Mutating a nanobody against ribosomal protein uL16c

The target is large ribosomal subunit protein uL16c from Cyanidium caldarium: MLSPKKTKYRKFHRGRLKGHATKGSALAFGRYGIQALTSSWITSRQIESVRRVIVRHLKRGGKLWIRIFPDKAVTAKPLETRMGSGKGSPEHWIAVVKSGHILFEIDGVSLELAKEAVKLAIYKLPIKCKFLSNDEFAKD

The starting binder is a nanobody, numbered sequentially like the target: QLQLVESGGGLVQAGGSMRLSCAASRNISSFYFGWHRQAPGKQRELVAKIIGGSADYADSVKGRFTISRDNTKNTVYLQMNSLKVEDTAVYYCAATEYSGGGFYWGQGTQVTVSS

Modelled complex:
């Protein structure tokens, strides 16, 4: 049997509480947000790409919060035995994202501008996402 | 890292008042704060936030709840008046840095409003 596990299925169901994010599944500060609809790894480069797109649309006065932190190192090349003890040099960092996670939050802009920014931002991500709006907060 | 510890929760009669405190482990002047709550079987929801000196509230608590902060004590407060049974929840303090830092959460304090 050849050993690669490339055919392993991703986790199909949400299973227990952690299968769907119960922490970070609601907007913490922003009036608008981007919520993951599927689970995946998101790289620090992808996060930065989203940040740039959103910040460009927010201009001055808008606020952006990044709710995900790329805290896991991914090695990009074979181990070089001269240095280190089993980790190759990290090429990039990833965040593990579960369905339901709020990835980004936006405030200080109109609904129309936020929707436009999120539309463009979603194309930078490797998963399905949706736009969220917190209708509970009074405008004034 | 920033650590947040909520206190002041407990049992209160409907129509009563209660003040929650959120003590921070370090200076808070560069942080924004909010209060969330999670009722049994429900999603966590933001009920109040204070950003750049401006306070905002969810419609369900507007006029009854007041968020405030005391930077000299590194503490944020939630004054809750005219409490209703539906305000029963675990209340969480949340913080974030102005410049896109991470989000920090306390462990929560239970508020139970009895009829």
């Amino acid at each position: 049997m050849l050993s690669p596990k490339k055919t392993k299925y991703r986790k199909f169901h949400r299973g227990r509480l952690k299968g769907h994010a119960t922490k970070g599944s609601a907007l913490a500060f922003g009036r608008y947000g981007i919520q993951a609809l599927t689970s995946s790894w998101i790289t620090s480069r992808q996060i930065e790409s989203v940040r740039r797109v959103i910040v460009r649309h927010l201009k001055r006065g808008g606020k952006l919060w990044i709710r995900i932190f790329p805290d896991k190192a991914v090695t990009a090349k074979p181990l070089e035995t001269r240095m280190g003890s089993g980790k190759g040099s990290p090429e990039h960092w990833i965040a593990v994202v579960k369905s339901g996670h709020i990835l980004f939050e936006i405030d200080g802009v109109s609904l129309e501008l936020a929707k436009e920014a999120v539309k463009l931002a979603i194309y930078k991500l490797p998963i399905k996402c949706k736009f969220l709006s917190n209708d509970e907060f009074a405008k004034d | 890292q920033l650590q947040l510890v909520e206190s002041g929760g407990g049992l209160v009669q409907a129509g009563g008042s209660m003040r929650l405190s959120c003590a921070a482990s370090r200076n808070i002047s560069s942080f924004y704060f909010g209060w969330h709550r999670q009722a049994p079987g429900k999603q966590r929801e933001l009920v109040a936030k204070i950003i750049g000196g401006s306070a905002d509230y969810a419609d369900s608590v507007k006029g009854r709840f007041t968020i405030s902060r005391d930077n000299t004590k590194n503490t944020v407060y939630l004054q809750m008046n005219s409490l209703k049974v539906e305000d029963t929840a675990v209340y969480y303090c949340a913080a974030t840095e102005y410049s896109g830092g991470g989000f920090y959460w306390g462990q929560g304090t239970q508020v139970t409003v009895s009829s």

Every binding outcome here is computed from predicted structures, and nothing is measured.

Is binding to the target preserved in the candidate carrying F33M, T96Y and G101N?

Result: No, predicted binding is greatly reduced. In the starting binder, T96 in CDR3 rests against target F29 and W65, F33 in CDR1 grazes F29, and G101 has no steady partner. The candidate cannot be placed reliably, so its contacts offer no explanation. The starting design remains the baseline.

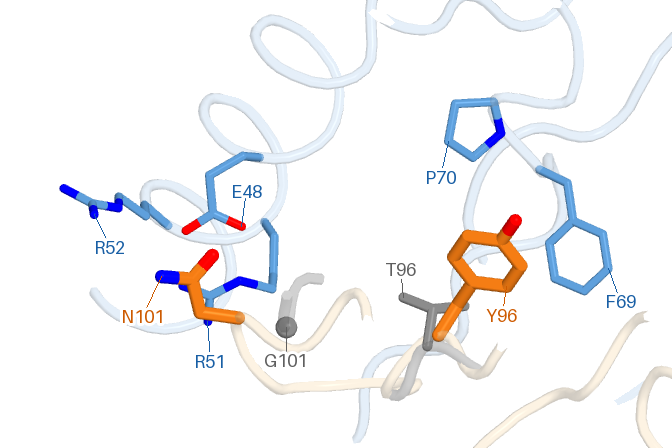
T96Y and G101N near target E48, R51, R52 and F69, with the old binder overlaid on the new pose, old side chains gray, new ones orange and target residues blue. Throughout, dashed lines are the polar contacts of just the one model drawn; the discussion ignores those that don't recur across predictions.

Does Y32D together with F33M, T96Y and G101N favour binding or disfavour it?

Result: It favours predicted binding, and all four mutations enter the baseline. Binder Y32 lay against target W65, whereas D32 hydrogen-bonds to it and forms a salt bridge with target K63. Binder Y96 keeps threonine's partners and adds a hydrogen bond to the backbone of target I66, a residue that binder N101 now touches. M33 still only grazes the target. Y32D alone separates this candidate from the previous one, so it makes the difference in this combination, plausibly because a small acid complements lysine's charge and tryptophan's ring NH.

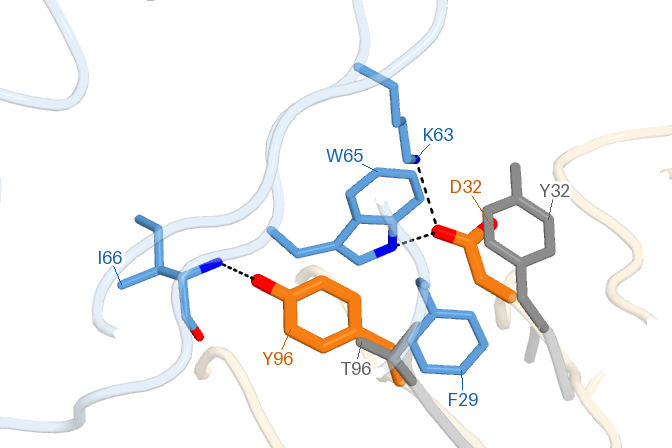
T96Y and Y32D with target F29, K63, W65 and I66.

What effect does K49Q have on the binder's affinity?

Result: Predicted affinity decreases sharply. Binder K49, in CDR2, forms a salt bridge with target D107, hydrogen-bonds to the F29 backbone and lies against F29 and F137. With glutamine, no dependable pose emerges. An amide can hydrogen-bond but carries no charge, so lysine's charge and reach probably matter. K49 stays.

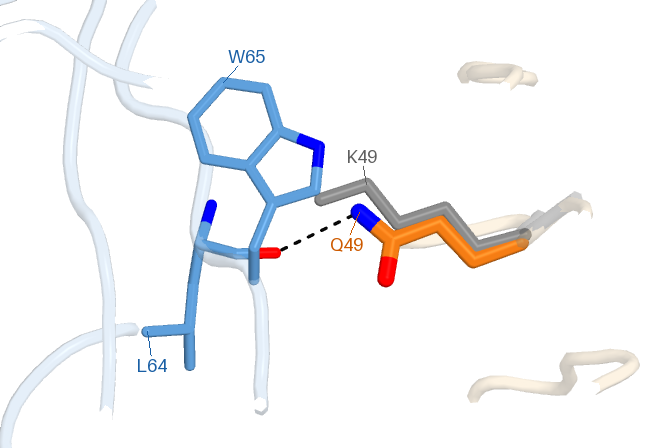
K49Q near target L64 and W65, with the old binder overlaid on the new pose.

Is binding preserved with D56V, Y96V and G100N?

Result: No, it is predicted to be much weaker. In the baseline, D56 pairs with target R31 and touches F137, Y96 engages target F29, W65 and I66, and G100 skims target F69. Valine can supply neither the salt bridge nor tyrosine's hydrogen bond, but the candidate's placement is uncertain and no single mutation can be blamed. None is kept.

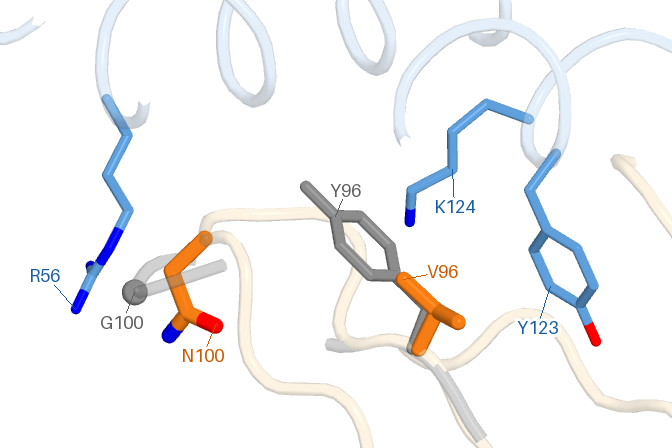
Y96V and G100N near target R56, Y123 and K124, with the old binder overlaid on the new pose.

Does F103L favour binding or disfavour it?

Result: It favours modelled binding and joins the baseline. Binder F103, in CDR3, touched target A28, F29, W65 and R67, and leucine keeps all but W65. Meanwhile binder Y96 settles against target I66 as binder N101 loses that contact. The smaller hydrophobic side chain may leave the tyrosine more room.

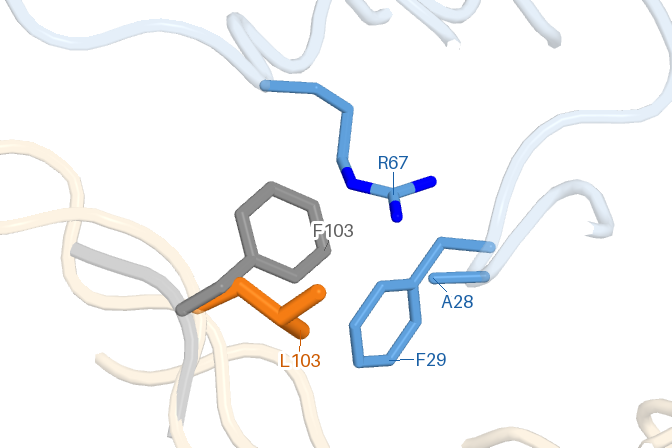
F103L with target A28, F29 and R67, the old binder overlaid on the new pose.

How do D32P, M33F, Y96L and N101G affect affinity?

Result: Computed affinity drops steeply, and the baseline stands. The side chains of binder D32 and Y96 hydrogen-bond to target W65 and the I66 backbone respectively, which proline and leucine cannot do. Binder M33 and N101 make only glancing contact. Losing those bonds is a plausible cause, though there is no trustworthy pose to confirm it.

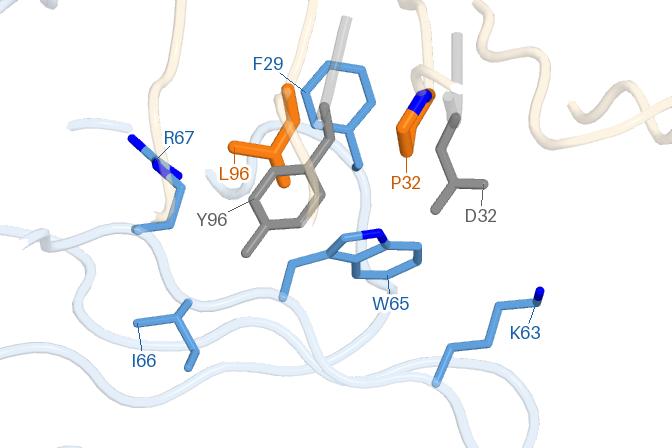
Y96L and D32P with target F29, K63, W65, I66 and R67.

Is binding preserved in the S99Y candidate?

Result: Probably not; the prediction leans toward weaker binding. Neither serine nor tyrosine at this CDR3 position holds a steady contact with the target. Neighbouring binder Y98 comes to rest against target K63, which does not explain a decline. S99 is retained.

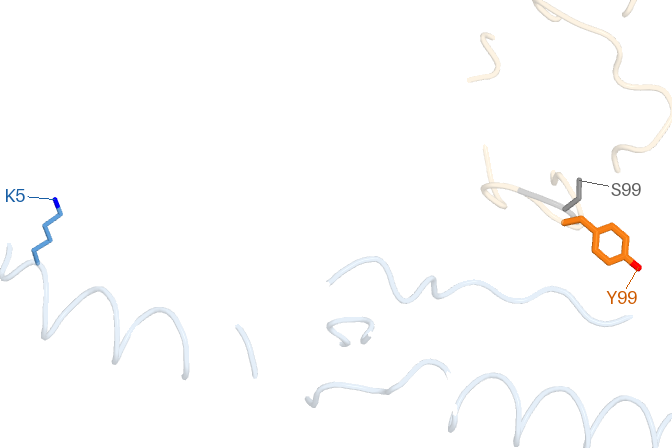
S99Y with target K5.

Do D32L, Y98S and N101F favour binding or disfavour it?

Result: They strongly disfavour predicted binding and are dropped. In the baseline, D32 hydrogen-bonds to target W65, Y98 bonds to both K63 and W65, and N101 brushes target F69. The candidate has no reliable placement. Leucine lacks a polar group and serine lacks tyrosine's reach, so this polar network may be lost.

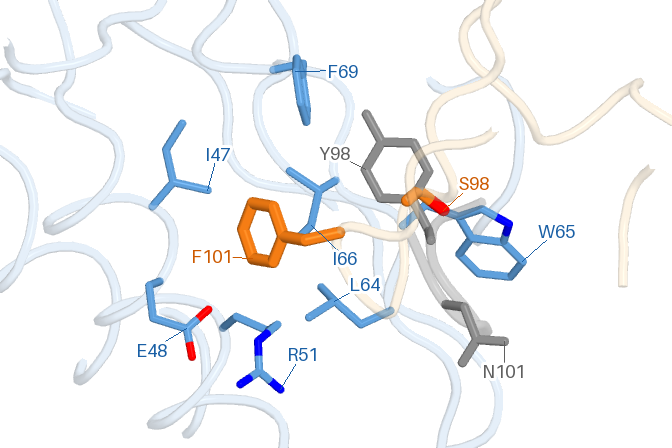
N101F and Y98S near target L64, W65, I66 and F69, with the old binder overlaid on the new pose.

What is the effect of I51Y, D56E and L103Y on affinity?

Result: Modelled affinity decreases greatly. Binder I51, in CDR2, nestles against target F29, K63 and W65, while tyrosine touches and hydrogen-bonds to K63 but leaves both aromatic rings. Binder E56 keeps target F137 yet sits near the like charge of D107, and binder E45 approaches target E136. Binder Y103 retains leucine's partners and adds a hydrogen bond to target E105. The new bonds apparently cannot offset lost packing and charge repulsion, and the baseline is unchanged.

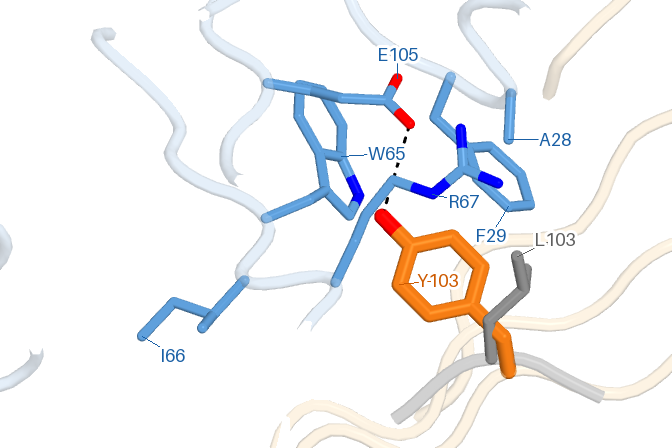
L103Y with target A28, F29, R67 and E105.

Is binding preserved in the A94S candidate?

Result: Yes, predicted binding is essentially preserved. Both small side chains, at the base of CDR3, touch target F29. The pose shifts, with binder Y96 gaining contact with target R67 as binder L103 loses it, and binder Y98 giving up its hydrogen bond to target K63. The hydroxyl seems tolerated without benefit, so A94 stays.

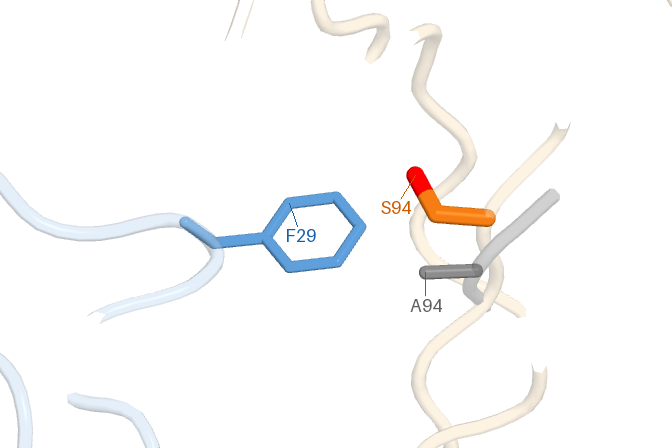
A94S with target F29.

Do Y57W, Y98M, G100M and L103D favour binding or disfavour it?

Result: They disfavour computed binding. In a shifted pose, binder M98 touches target I66 in place of tyrosine's hydrogen bonds to K63 and W65. Binder D103 forms a salt bridge with target R67 but gives up leucine's contact with A28 and F29. Binder positions 57 and 100 make little contact before or after. The salt bridge may be too little compensation, and none of these mutations is carried forward.

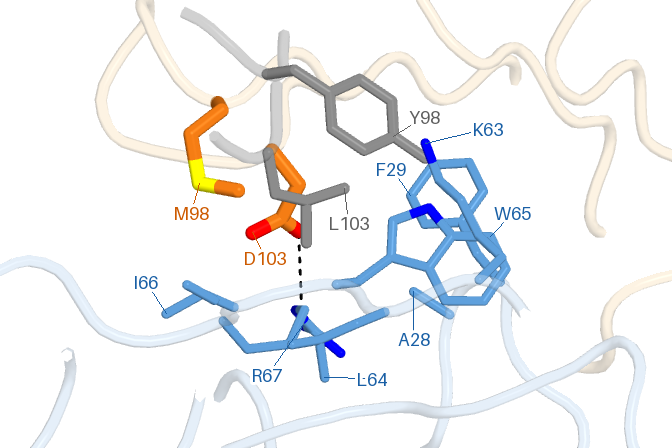
L103D and Y98M with target A28, F29, K63, W65, I66 and R67.

What happens to affinity with M33F, D56I, Y96I and G100L?

Result: Expected affinity falls far below the baseline, which is kept. Binder D56 normally meets target F137, while M33 and G100 scarcely reach the target. Isoleucine at binder position 96 cannot reproduce tyrosine's hydrogen bond to the target I66 backbone. That may contribute, but without a credible pose the cause stays open.

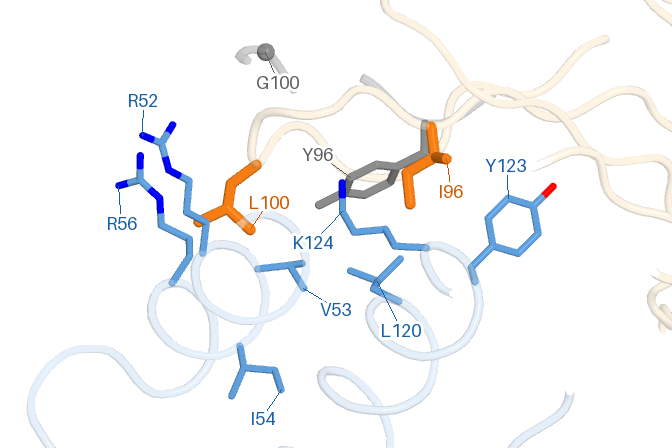
Y96I and G100L near target R52, R56, L120 and Y123, with the old binder overlaid on the new pose.

Is binding preserved with I51V, A55T and G100T?

Result: It is preserved and improved in the prediction, and all three mutations join the baseline. Binder V51 keeps isoleucine's contact with target K63 and W65 but releases F29. Binder position 55 still has no steady partner, and position 100 still skims target F69. The pose shifts, bringing binder N101 against target I66, but also binder E45 and D56 near the like charges of target E136 and D107. The loops may sit better overall, though the contacts do not clearly explain the gain.

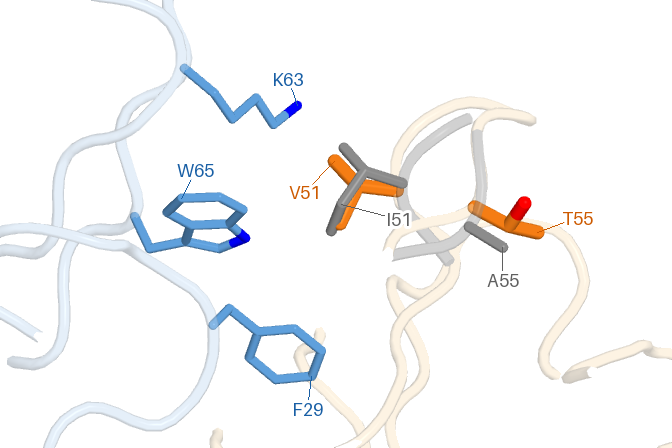
I51V and A55T with target F29, K63 and W65.

Does L103P favour binding or disfavour it?

Result: It heavily disfavours predicted binding. Proline keeps target R67 but loses A28 and F29. Binder N101 also loses its contact with target I66 and its hydrogen bond to the I68 backbone, although binder D32 regains a salt bridge with target K63. Proline's short, rigid ring probably both uncovers the hydrophobic patch and distorts CDR3. L103 stays.

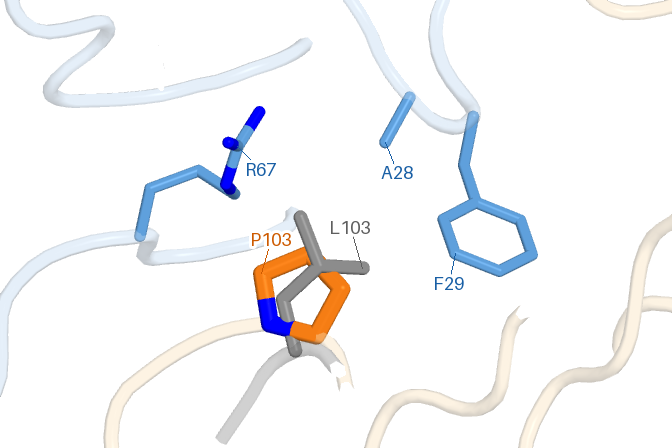
L103P with target A28, F29 and R67.

How do D56W, T100S and L103W affect affinity?

Result: Predicted affinity decreases sharply, and the baseline holds. Binder W56 touches target A138 instead of F137, and S100, like threonine, only brushes target F69. Binder W103 keeps leucine's partners, adding target W65 and a hydrogen bond to the I66 backbone. However, the pose shifts, and binder L46 and K49 lose their packing against target F137 and F29 respectively. The bulky rings may gain local contacts at the expense of the wider fit.

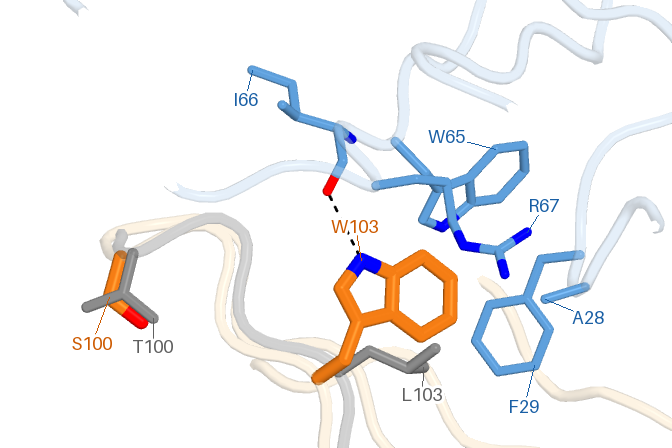
L103W and T100S with target A28, F29, W65, I66 and R67, the old binder overlaid on the new pose.

The best design carries Y32D, F33M, I51V, A55T, T96Y, G100T, G101N and F103L, and is predicted to bind far better than the start: QLQLVESGGGLVQAGGSMRLSCAASRNISSFDMGWHRQAPGKQRELVAKIVGGSTDYADSVKGRFTISRDNTKNTVYLQMNSLKVEDTAVYYCAAYEYSTNGLYWGQGTQVTVSS

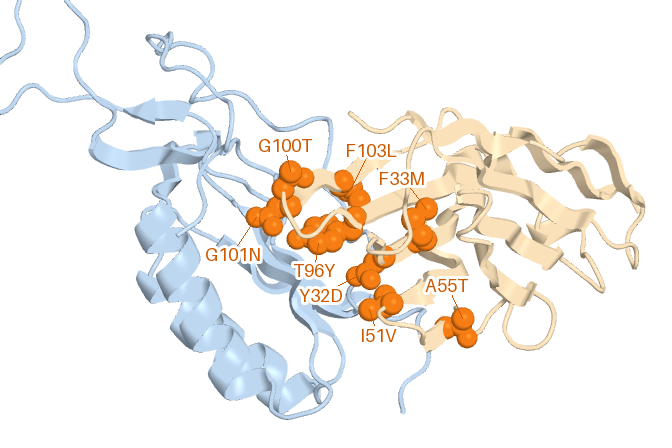
The final complex, with the target pale blue, the binder pale orange and side chains that differ from the start as orange spheres.

The predictions favour a binder that covers target F29, W65 and F137 while satisfying the polar groups around them. The clearest evidence supports lysine at binder position 49, pairing with target D107; aspartate at 32, hydrogen-bonding to target W65; and a medium-sized hydrophobic leucine at 103, against target A28, F29 and R67.

Combined mutations suggest, less directly, keeping tyrosines at binder positions 96 and 98 for both packing and hydrogen bonds, a compact aliphatic residue at 51, and asparagine at 101 to reach the target backbone. Alanine or serine suits position 94. Binder H36, L46, A58 and D59 also support the modelled interface but are untested.

The predictions argue against removing the charge at binder position 49 or placing proline at 103. They also disfavour combinations that make position 96 aliphatic, strip the hydrogen bonds to target K63 and W65, or add bulk at 56 and 103 together. An extra hydrogen bond or salt bridge is no assurance of better predicted binding when existing packing is lost along the way.